# Side-chain replacements in a minibinder against an ArnR1-like domain

A glutamate, set beside a leucine on a helix, marks one end of the site examined here. The target was an ArnR1-like winged helix-turn-helix domain-containing protein from Methanosarcinales, and the binder was a 71-residue minibinder. All structures and binding effects described here were predicted by computation, not measured.

Target sequence: MEVNTSTGVILKLVEFLKEIHSKELLEITKKLKETFEIQLYAYKVDYTGKINSADYWNDISLLASSDLIKLTGDNPKLSITDRGLNTIQELELELPTQINEVLPQISQRG

Starting binder sequence: DEEEEEENEEEALAVFAKFIATGPSARTLRRAIRFLQGMMDRGTYYTRFRRRFRRRLRFLLAIARIRLRRA

Backbone model:
């Protein structure tokens, strides 16, 4: 099933990226929203260019509480759990086609 | 206030998510699902926050229902 919720998109992105800092993933979601006009999050940007979104952290909290992702460290690094992999398979989660087409560029983050 | 209430609801959802992740019995899972479904059915969804909360609630319900099939 093609996922059309921000929660499912985040889970699939963590699966694809394998390991990513939460702040970096947040920036990726903002870029995806701007590129494809998809409804992910409402973003606040401060005067230094720093991005935040309460809805993003709510999704991270739900995924972590469900034991679908693991958070490591103070600037948490996100990784998928075995339960997260199984849940993706059971729910047959798939990224929207537009996002799938840009996955190689997403993986080239520096 | 409204911001505090939103935080309380997301915290409650996280508590249920942790509980479901512990692998409770089928009987307990059915009760949790009934409660979460009732919460979703009685809610109102006029604001962006409420609609996003409903989507997170639906995601948790999908997880709980899969776990029930395996319990």
């Amino acid at each position: 099933m093609e996922v059309n919720t921000s929660t499912g998109v985040i889970l699939k992105l963590v699966e694809f990226l394998k390991e990513i800092h939460s702040k970096e993933l947040l920036e990726i979601t903002k870029k995806l929203k701007e590129t494809f006009e998809i409804q992910l999050y409402a973003y606040k940007v401060d005067y230094t260019g720093k991005i935040n979104s309460a809805d993003y952290w709510n999704d991270i909290s739900l995924l972590a509480s469900s034991d679908l992702i693991k958070l490591t460290g103070d600037n948490p690094k996100l990784s998928i759990t075995d339960r997260g992999l199984n849940t993706i398979q059971e729910l047959e989660l798939e990224l929207p086609t537009q996002i799938n087409e840009v996955l190689p560029q997403i993986s080239q983050r520096g | 206030d409204e911001e505090e209430e939103e935080e309380n609801e997301e915290e409650a959802l996280a508590v249920f998510a942790k509980f479901i992740a512990t692998g409770p019995s089928a009987r307990t899972l059915r009760r949790a699902i009934r409660f979460l479904q009732g919460m979703m059915d009685r809610g109102t969804y006029y604001t962006r926050f409420r609609r996003r909360f409903r989507r997170r609630l639906r995601f948790l319900l999908a997880i709980a229902r899969i776990r029930l099939r395996r319990a």

Binder helix 1 lay along target Asn58, Leu62, Ser65 and Ser66, while helix 3 ran from target Asp55 and Asp59, across a hydrophobic patch, to Glu90 and Leu91. Each variant was built on the template, meaning the best design up to that point, and compared with it. All replacements were in the binder.

## The Leu91 edge and the two contact helices

Ala62Phe and Ile66Lys replaced an alanine that grazed target Leu91 and an isoleucine packed against target Glu90 and Leu91. Applied to the template, the pair was predicted to disfavor binding strongly. No reliable complex emerged. The ring may have been too large, or the lysine a poor partner for a leucine.

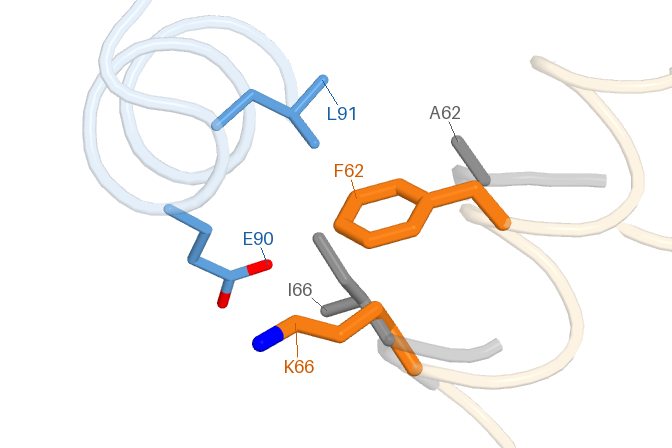
Ile66Lys and Ala62Phe near target Glu90 and Leu91, with old side chains in gray, new ones in orange and target residues in blue. Dashes in these pictures mark polar contacts in a single prediction; the text follows the consensus of the predictions, so the two can differ.

Leu13Glu, Arg48His and Arg70Tyr were combined. Leu13 had rested on target Leu62, Arg48 had no steady partner, and Arg70 had formed a salt bridge with target Glu90. Modelling left this variant far less able to bind, with no dependable placement. A carboxylate beside a leucine was a plausible cost, as was the missing salt bridge.

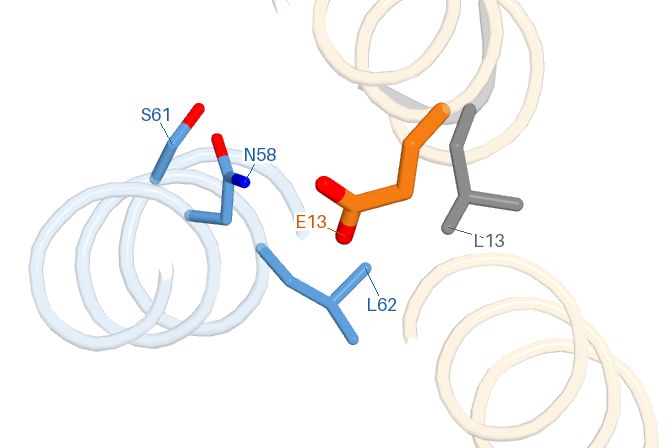
Leu13Glu, overlaid on the template's pose, near target Asn58, Ser61 and Leu62.

Arg48Leu, Phe59Met and Ala62Leu altered the unpartnered arginine, the phenylalanine lying on target Thr7, Leu63 and Leu68, and the alanine near target Leu91. Predicted binding was far worse than the template's, and the pose was uncertain. All three new residues were hydrophobic, suggesting that shape mattered as well as nonpolar character.

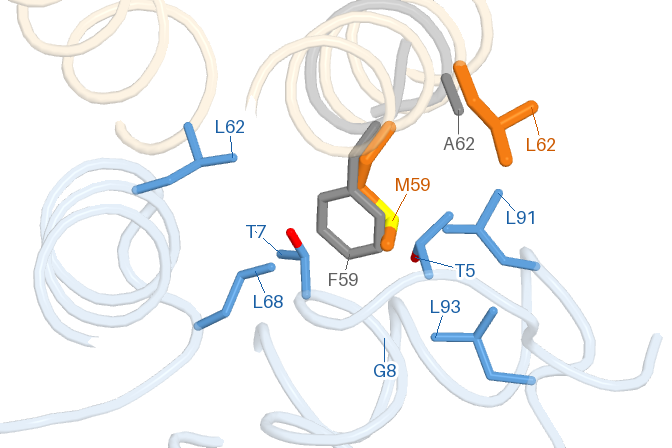
Phe59Met and Ala62Leu, overlaid on the template's pose, near target Thr7, Leu68 and Leu91.

Glu10Asp and Lys18Tyr, at residues touching target Asn58 and Ser65 respectively, accompanied Ala62His beside target Leu91. This binder greatly underperformed the template in predicted binding. Without a credible complex, the shorter acid could not be judged apart from the two new rings.

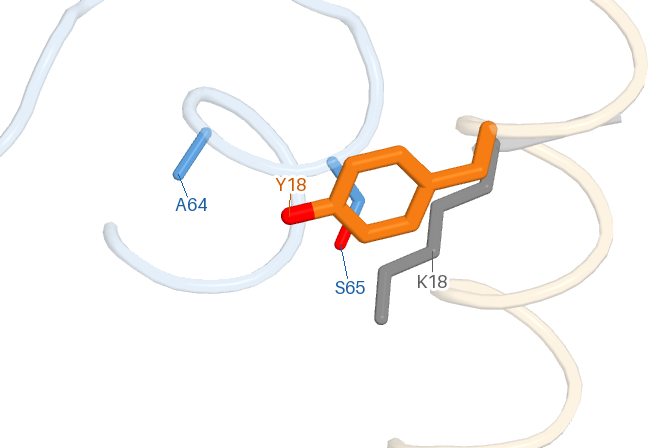
Lys18Tyr, overlaid on the template's pose, beside target Ala64 and Ser65.

## Around target Ser66 and Leu68

Ala21Phe was paired with Ile63Met. Ala21 had sat against target Ser66, with a backbone hydrogen bond to target Arg83, and Ile63 had brushed target Ser66, Leu68 and Thr87. Of the two designs, the better predicted binder was the template, by a wide margin. The variant had no settled pose, perhaps because a ring could not fit where the backbone approached so closely.

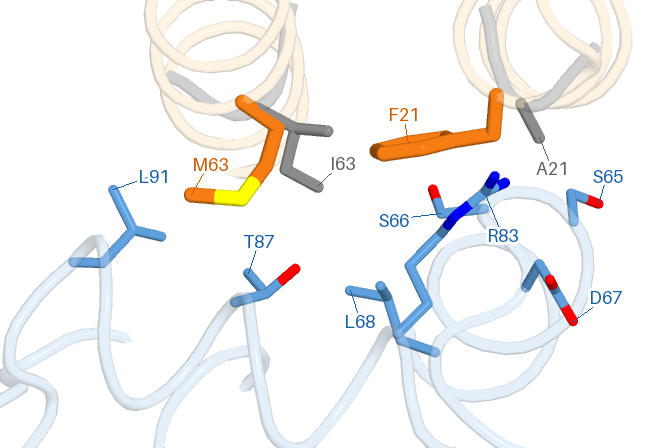
Ala21Phe and Ile63Met, overlaid on the template's pose, near target Ser66, Leu68, Arg83 and Thr87.

Phe49Leu and Ile63Val shortened two lightly engaged residues, the first near target Asn58 and the second near target Ser66, Leu68 and Thr87. The calculations suggested better binding, and this variant became the template. Leu49 had no steady contact, and Val63 still skimmed target Leu68 and Thr87. Elsewhere, binder Ala62 now packed on target Leu91, Arg58 reached target Glu2, and Arg69 formed a salt bridge with target Glu90, although Arg67 lost its hydrogen bond to target Thr87. Less bulk may have let helix 3 settle, but neither replacement was tested alone.

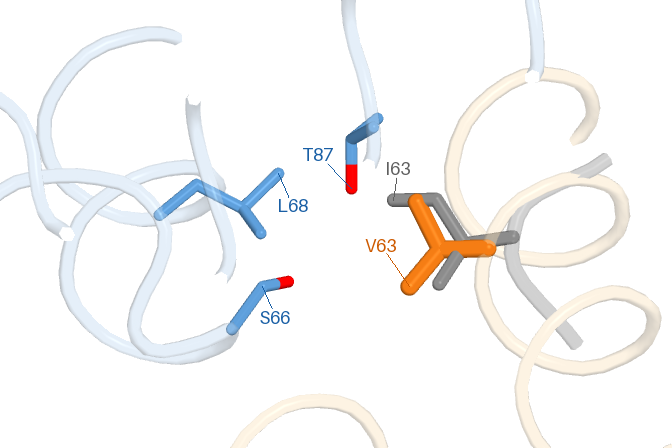
Ile63Val beside target Ser66, Leu68 and Thr87.

Lys18Tyr returned with Leu60Ile. Lys18 had touched target Ser65 and shared a backbone hydrogen bond with it, and Leu60 had lain against target Leu62. Together the replacements were computed to disfavor binding markedly. Ile60 kept its contact, but Tyr18 only grazed the serine and lacked the hydrogen bond, while binder Arg58 left target Glu2. The ring may have loosened the approach of helix 1.

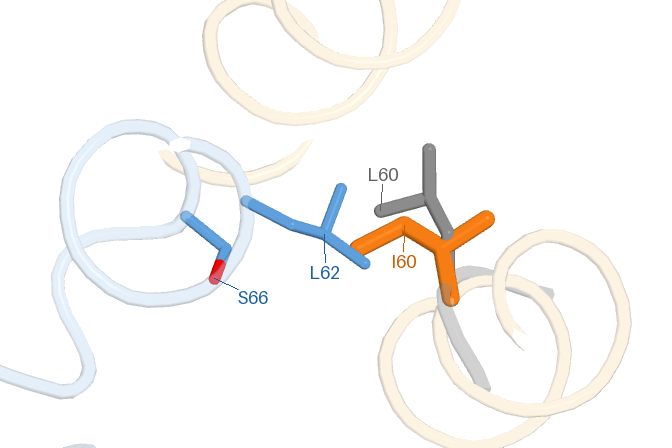
Leu60Ile near target Leu62 and Ser66.

## The target's N-terminus, hydrophobic patch and Asp55

Arg55Lys, Arg58Gln and Phe59Met changed two arginines touching target Glu2, the first only faintly, and the phenylalanine on target Thr7, Leu63 and Leu68. The variant was expected to be much less able to bind. No trustworthy pose was obtained, possibly because flexible methionine covered the patch less well than a flat ring.

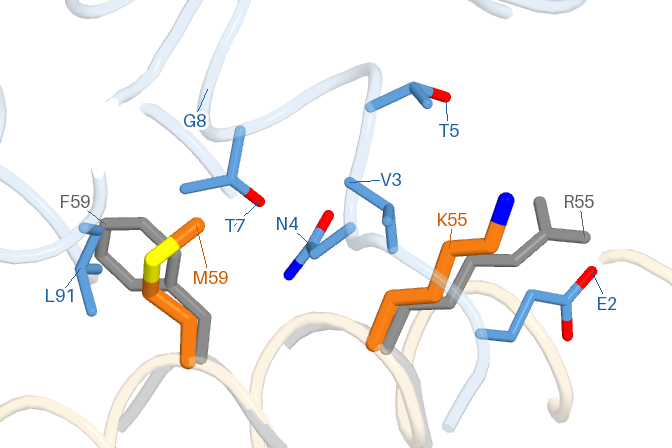
Phe59Met and Arg55Lys, overlaid on the template's pose, near target Glu2, Thr5 and Thr7.

Arg55Leu, Ala62Ile and Val63His affected a faint contact with target Glu2, the packing on target Leu91, and light contacts with target Leu68 and Thr87, respectively. Computed binding fell far below the template's, and the binder could not be placed reliably. Enlarging the neighbors at positions 62 and 63 may have crowded the interface.

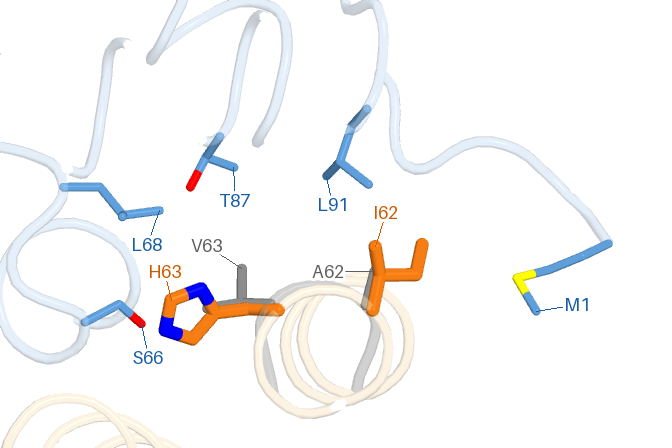
Val63His and Ala62Ile, overlaid on the template's pose, near target Leu68, Thr87 and Leu91.

Lys18Gln, at the contact with target Ser65, was joined by Arg52Tyr. Arg52 had made a salt bridge with target Asp55 and a hydrogen bond to the backbone of target Leu40. This binder underperformed the template in the prediction. Gln18 preserved the lysine's contacts, and Tyr52 kept the hydrogen bond and packed on target Leu40 and Asp55. The salt bridge was gone, however, as was the contact of binder Arg58 with target Glu2. Added packing apparently did not make up for the lost charge pairing.

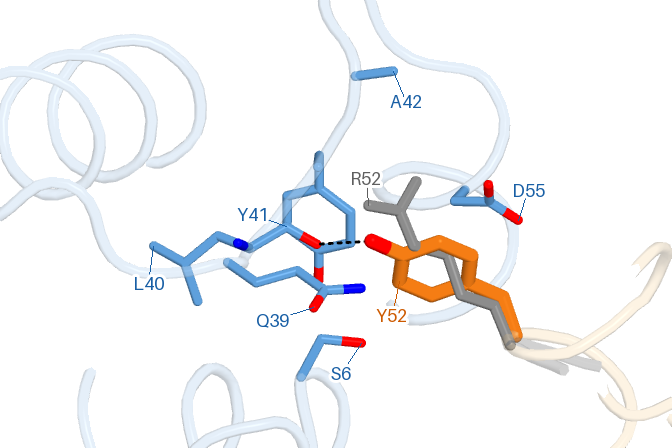
Arg52Tyr near target Leu40, Tyr41 and Asp55.

Arg58Lys and Ala62Glu replaced the residues resting on target Glu2 and Leu91, respectively. The template was by far the better predicted binder, and the variant's position was unresolved. Lysine conserved the positive charge, so the likelier difficulty was an acid facing a leucine, close to target Glu90.

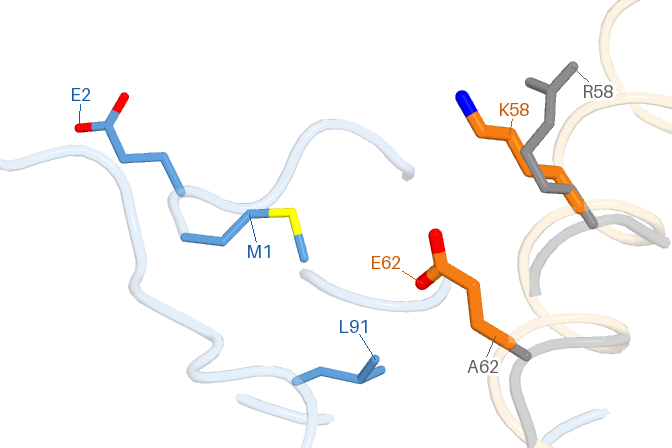
Ala62Glu and Arg58Lys near target Met1, Glu2 and Leu91.

Phe59Leu, Leu60Met and Ala62Met altered the residues covering target Thr7, Leu63 and Leu68, target Leu62, and target Leu91, respectively. Modelling suggested much poorer binding. The binder adopted a different pose, in which Met60 touched target Ser65 and neither Leu59 nor Met62 had a steady partner. The original side chains probably held helix 3 in register through their shapes.

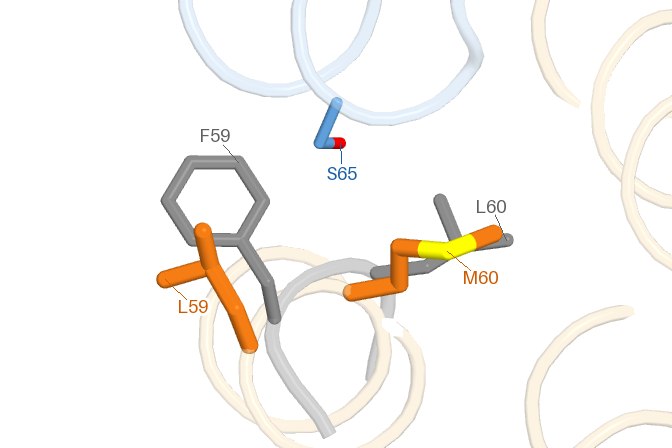
Phe59Leu and Leu60Met near target Ser65, with the template overlaid on the new pose.

Glu10Phe and Arg52Trp replaced a glutamate touching target Asn58, near the like charge of target Asp55, and the arginine bonded to target Asp55 and Leu40. The pair was predicted to disfavor binding. Phe10 spread over target Asn58, Ser61 and Leu62, and Trp52 hydrogen-bonded to target Asp55 and packed on it and Asn58. Binder Arg56 gained a hydrogen bond to target Ser6 but lost its salt bridge to Asp55 and its packing on Asn58 and Asp59. Depriving target Asp55 of both arginine partners likely outweighed the new contacts.

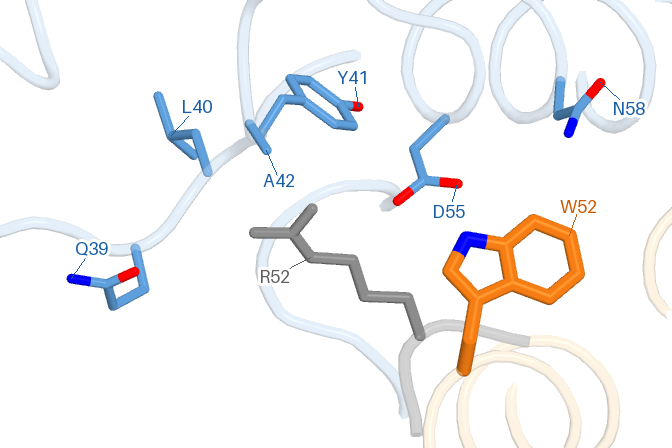
Arg52Trp near target Leu40, Asp55 and Asn58.

## Target Ser65, Ser66 and the adjoining patch

Ala17Ser and Phe59Ser put hydroxyl groups in place of an alanine lying on target Ser65 and Ser66 and the ring on target Thr7, Leu63 and Leu68. The variant was modelled as far less able to bind and had no convincing pose. A small polar residue at position 59 presumably left the patch uncovered.

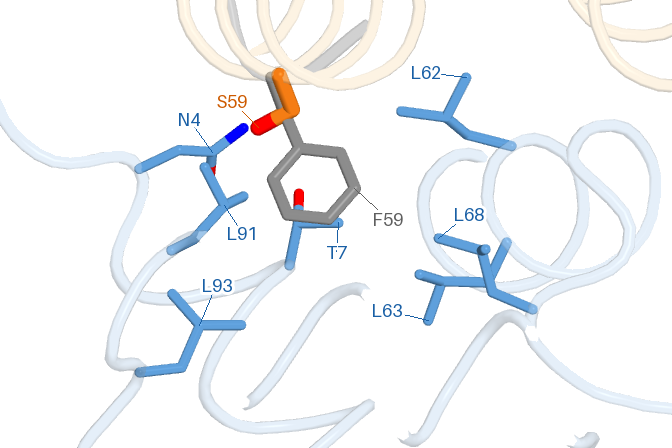
Phe59Ser, overlaid on the template's pose, near target Thr7, Leu63 and Leu68.

Phe59Ser, on the same patch, was then combined with Arg67Ser, which removed a positive charge near target Arg83. Predicted binding was much worse than the template's, again without a reliable complex. Any relief of repulsion seemed insufficient to offset the missing ring.

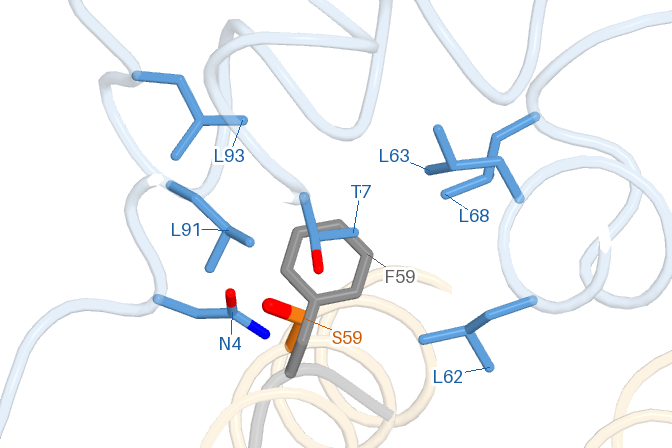
Phe59Ser, overlaid on the template's pose, near target Leu62, Leu63 and Leu68.

Ala21His and Ala62Leu enlarged the alanines at target Ser66 and Arg83 and at target Leu91, respectively. This binder fell far short of the template in computed binding, and its placement was uncertain. Either larger side chain could have held the helices away from the target.

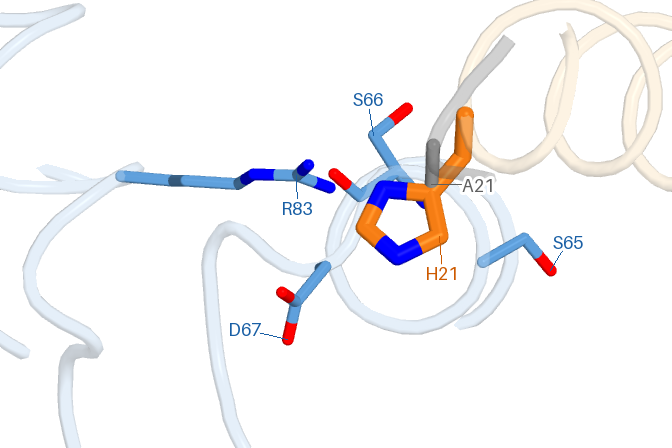
Ala21His, overlaid on the template's pose, near target Ser66, Asp67 and Arg83.

Ala17Ser and Ala21Trp changed the two helix 1 alanines lying along target Ser65 and Ser66, while Leu49Asn changed a residue with no steady partner. Between this variant and the template, the prediction strongly favored the template. No dependable arrangement was found, consistent with too little room for a ring at position 21.

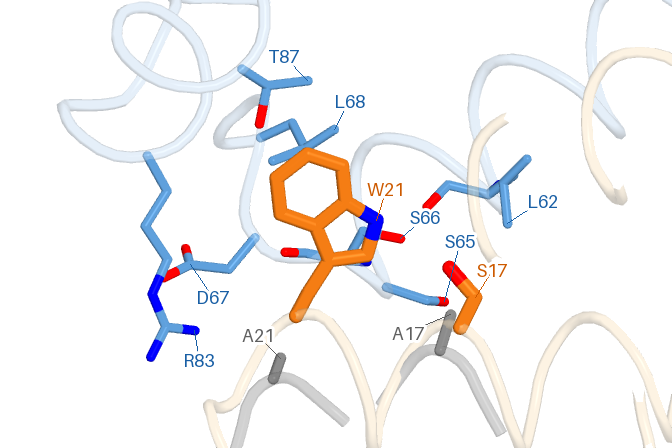
Ala21Trp and Ala17Ser, overlaid on the template's pose, near target Ser65, Ser66 and Arg83.

## The flanks of helix 3

Arg55Asn, Arg58Ala and Arg70Gln removed three arginines. The first had grazed target Glu2, the second had packed on it, and the third had formed a salt bridge with target Glu90. The calculations suggested better binding, and the variant became the template. Asn55 packed on target Thr5, Ala58 had no steady contact, and Gln70 hydrogen-bonded to target Asn86, while binder Arg69 still paired with target Glu90. Shorter neutral residues may have eased repulsion along this arginine-rich helix, though their contributions were not separated. The contact with target Glu2 appeared dispensable, so its loss was a weak explanation for earlier setbacks.

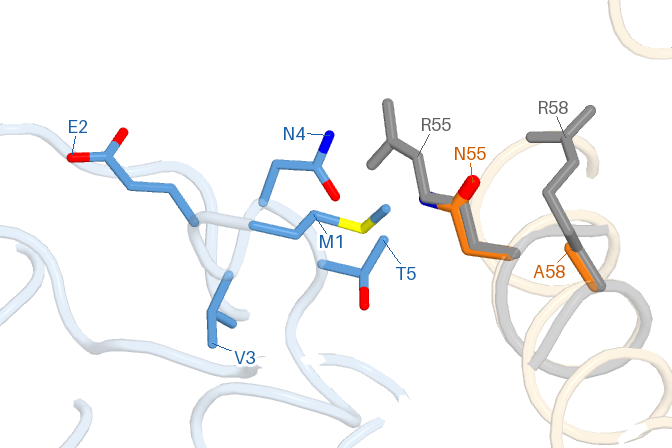
Arg55Asn and Arg58Ala near target Glu2 and Thr5.

## What the predictions favored at this site

The best design overall carried Phe49Leu, Arg55Asn, Arg58Ala, Ile63Val and Arg70Gln. Its predicted binding was far better than that of the starting design, and its interface was modelled with confidence.

Final binder sequence: DEEEEEENEEEALAVFAKFIATGPSARTLRRAIRFLQGMMDRGTYYTRLRRRFRNRLAFLLAVARIRLRQA

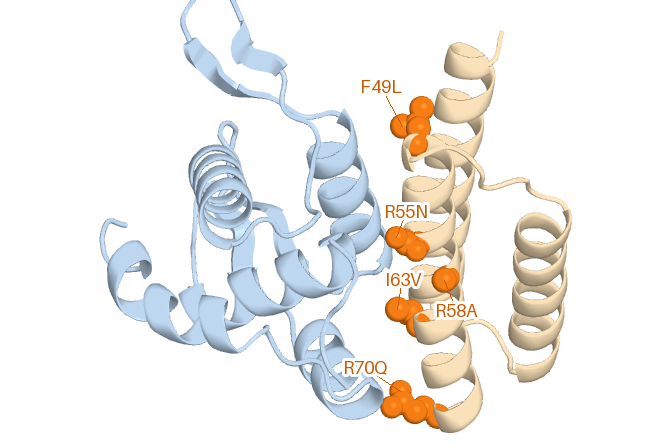
The whole final complex, with the target in pale blue, the binder in pale orange and side chains that differ from the start as orange spheres.

Because every variant combined replacements, the preferences at single positions remained inferences. The predictions favored an aromatic ring at binder position 59, over target Thr7, Leu63 and Leu68, flanked by Leu60 on target Leu62 and Ile66 on target Leu91. They favored small side chains at close approaches: binder Ala17 and Ala21 along target Ser65 and Ser66, Ala62 against target Leu91, and valine at position 63. Binder Lys18 was retained beside target Ser65.

Positive charge was favored where it met the site's acids, with binder Arg52 at target Asp55, Arg56 at target Asp55 and Asp59, and Arg69 at target Glu90. Neutral residues served at the flanking positions 55, 58 and 70. The predictions argued against enlarging Ala21 or Ala62, exchanging Phe59 for methionine, leucine or serine, trading Arg52 for an aromatic residue, placing tyrosine at position 18, or setting acids against the target's leucines.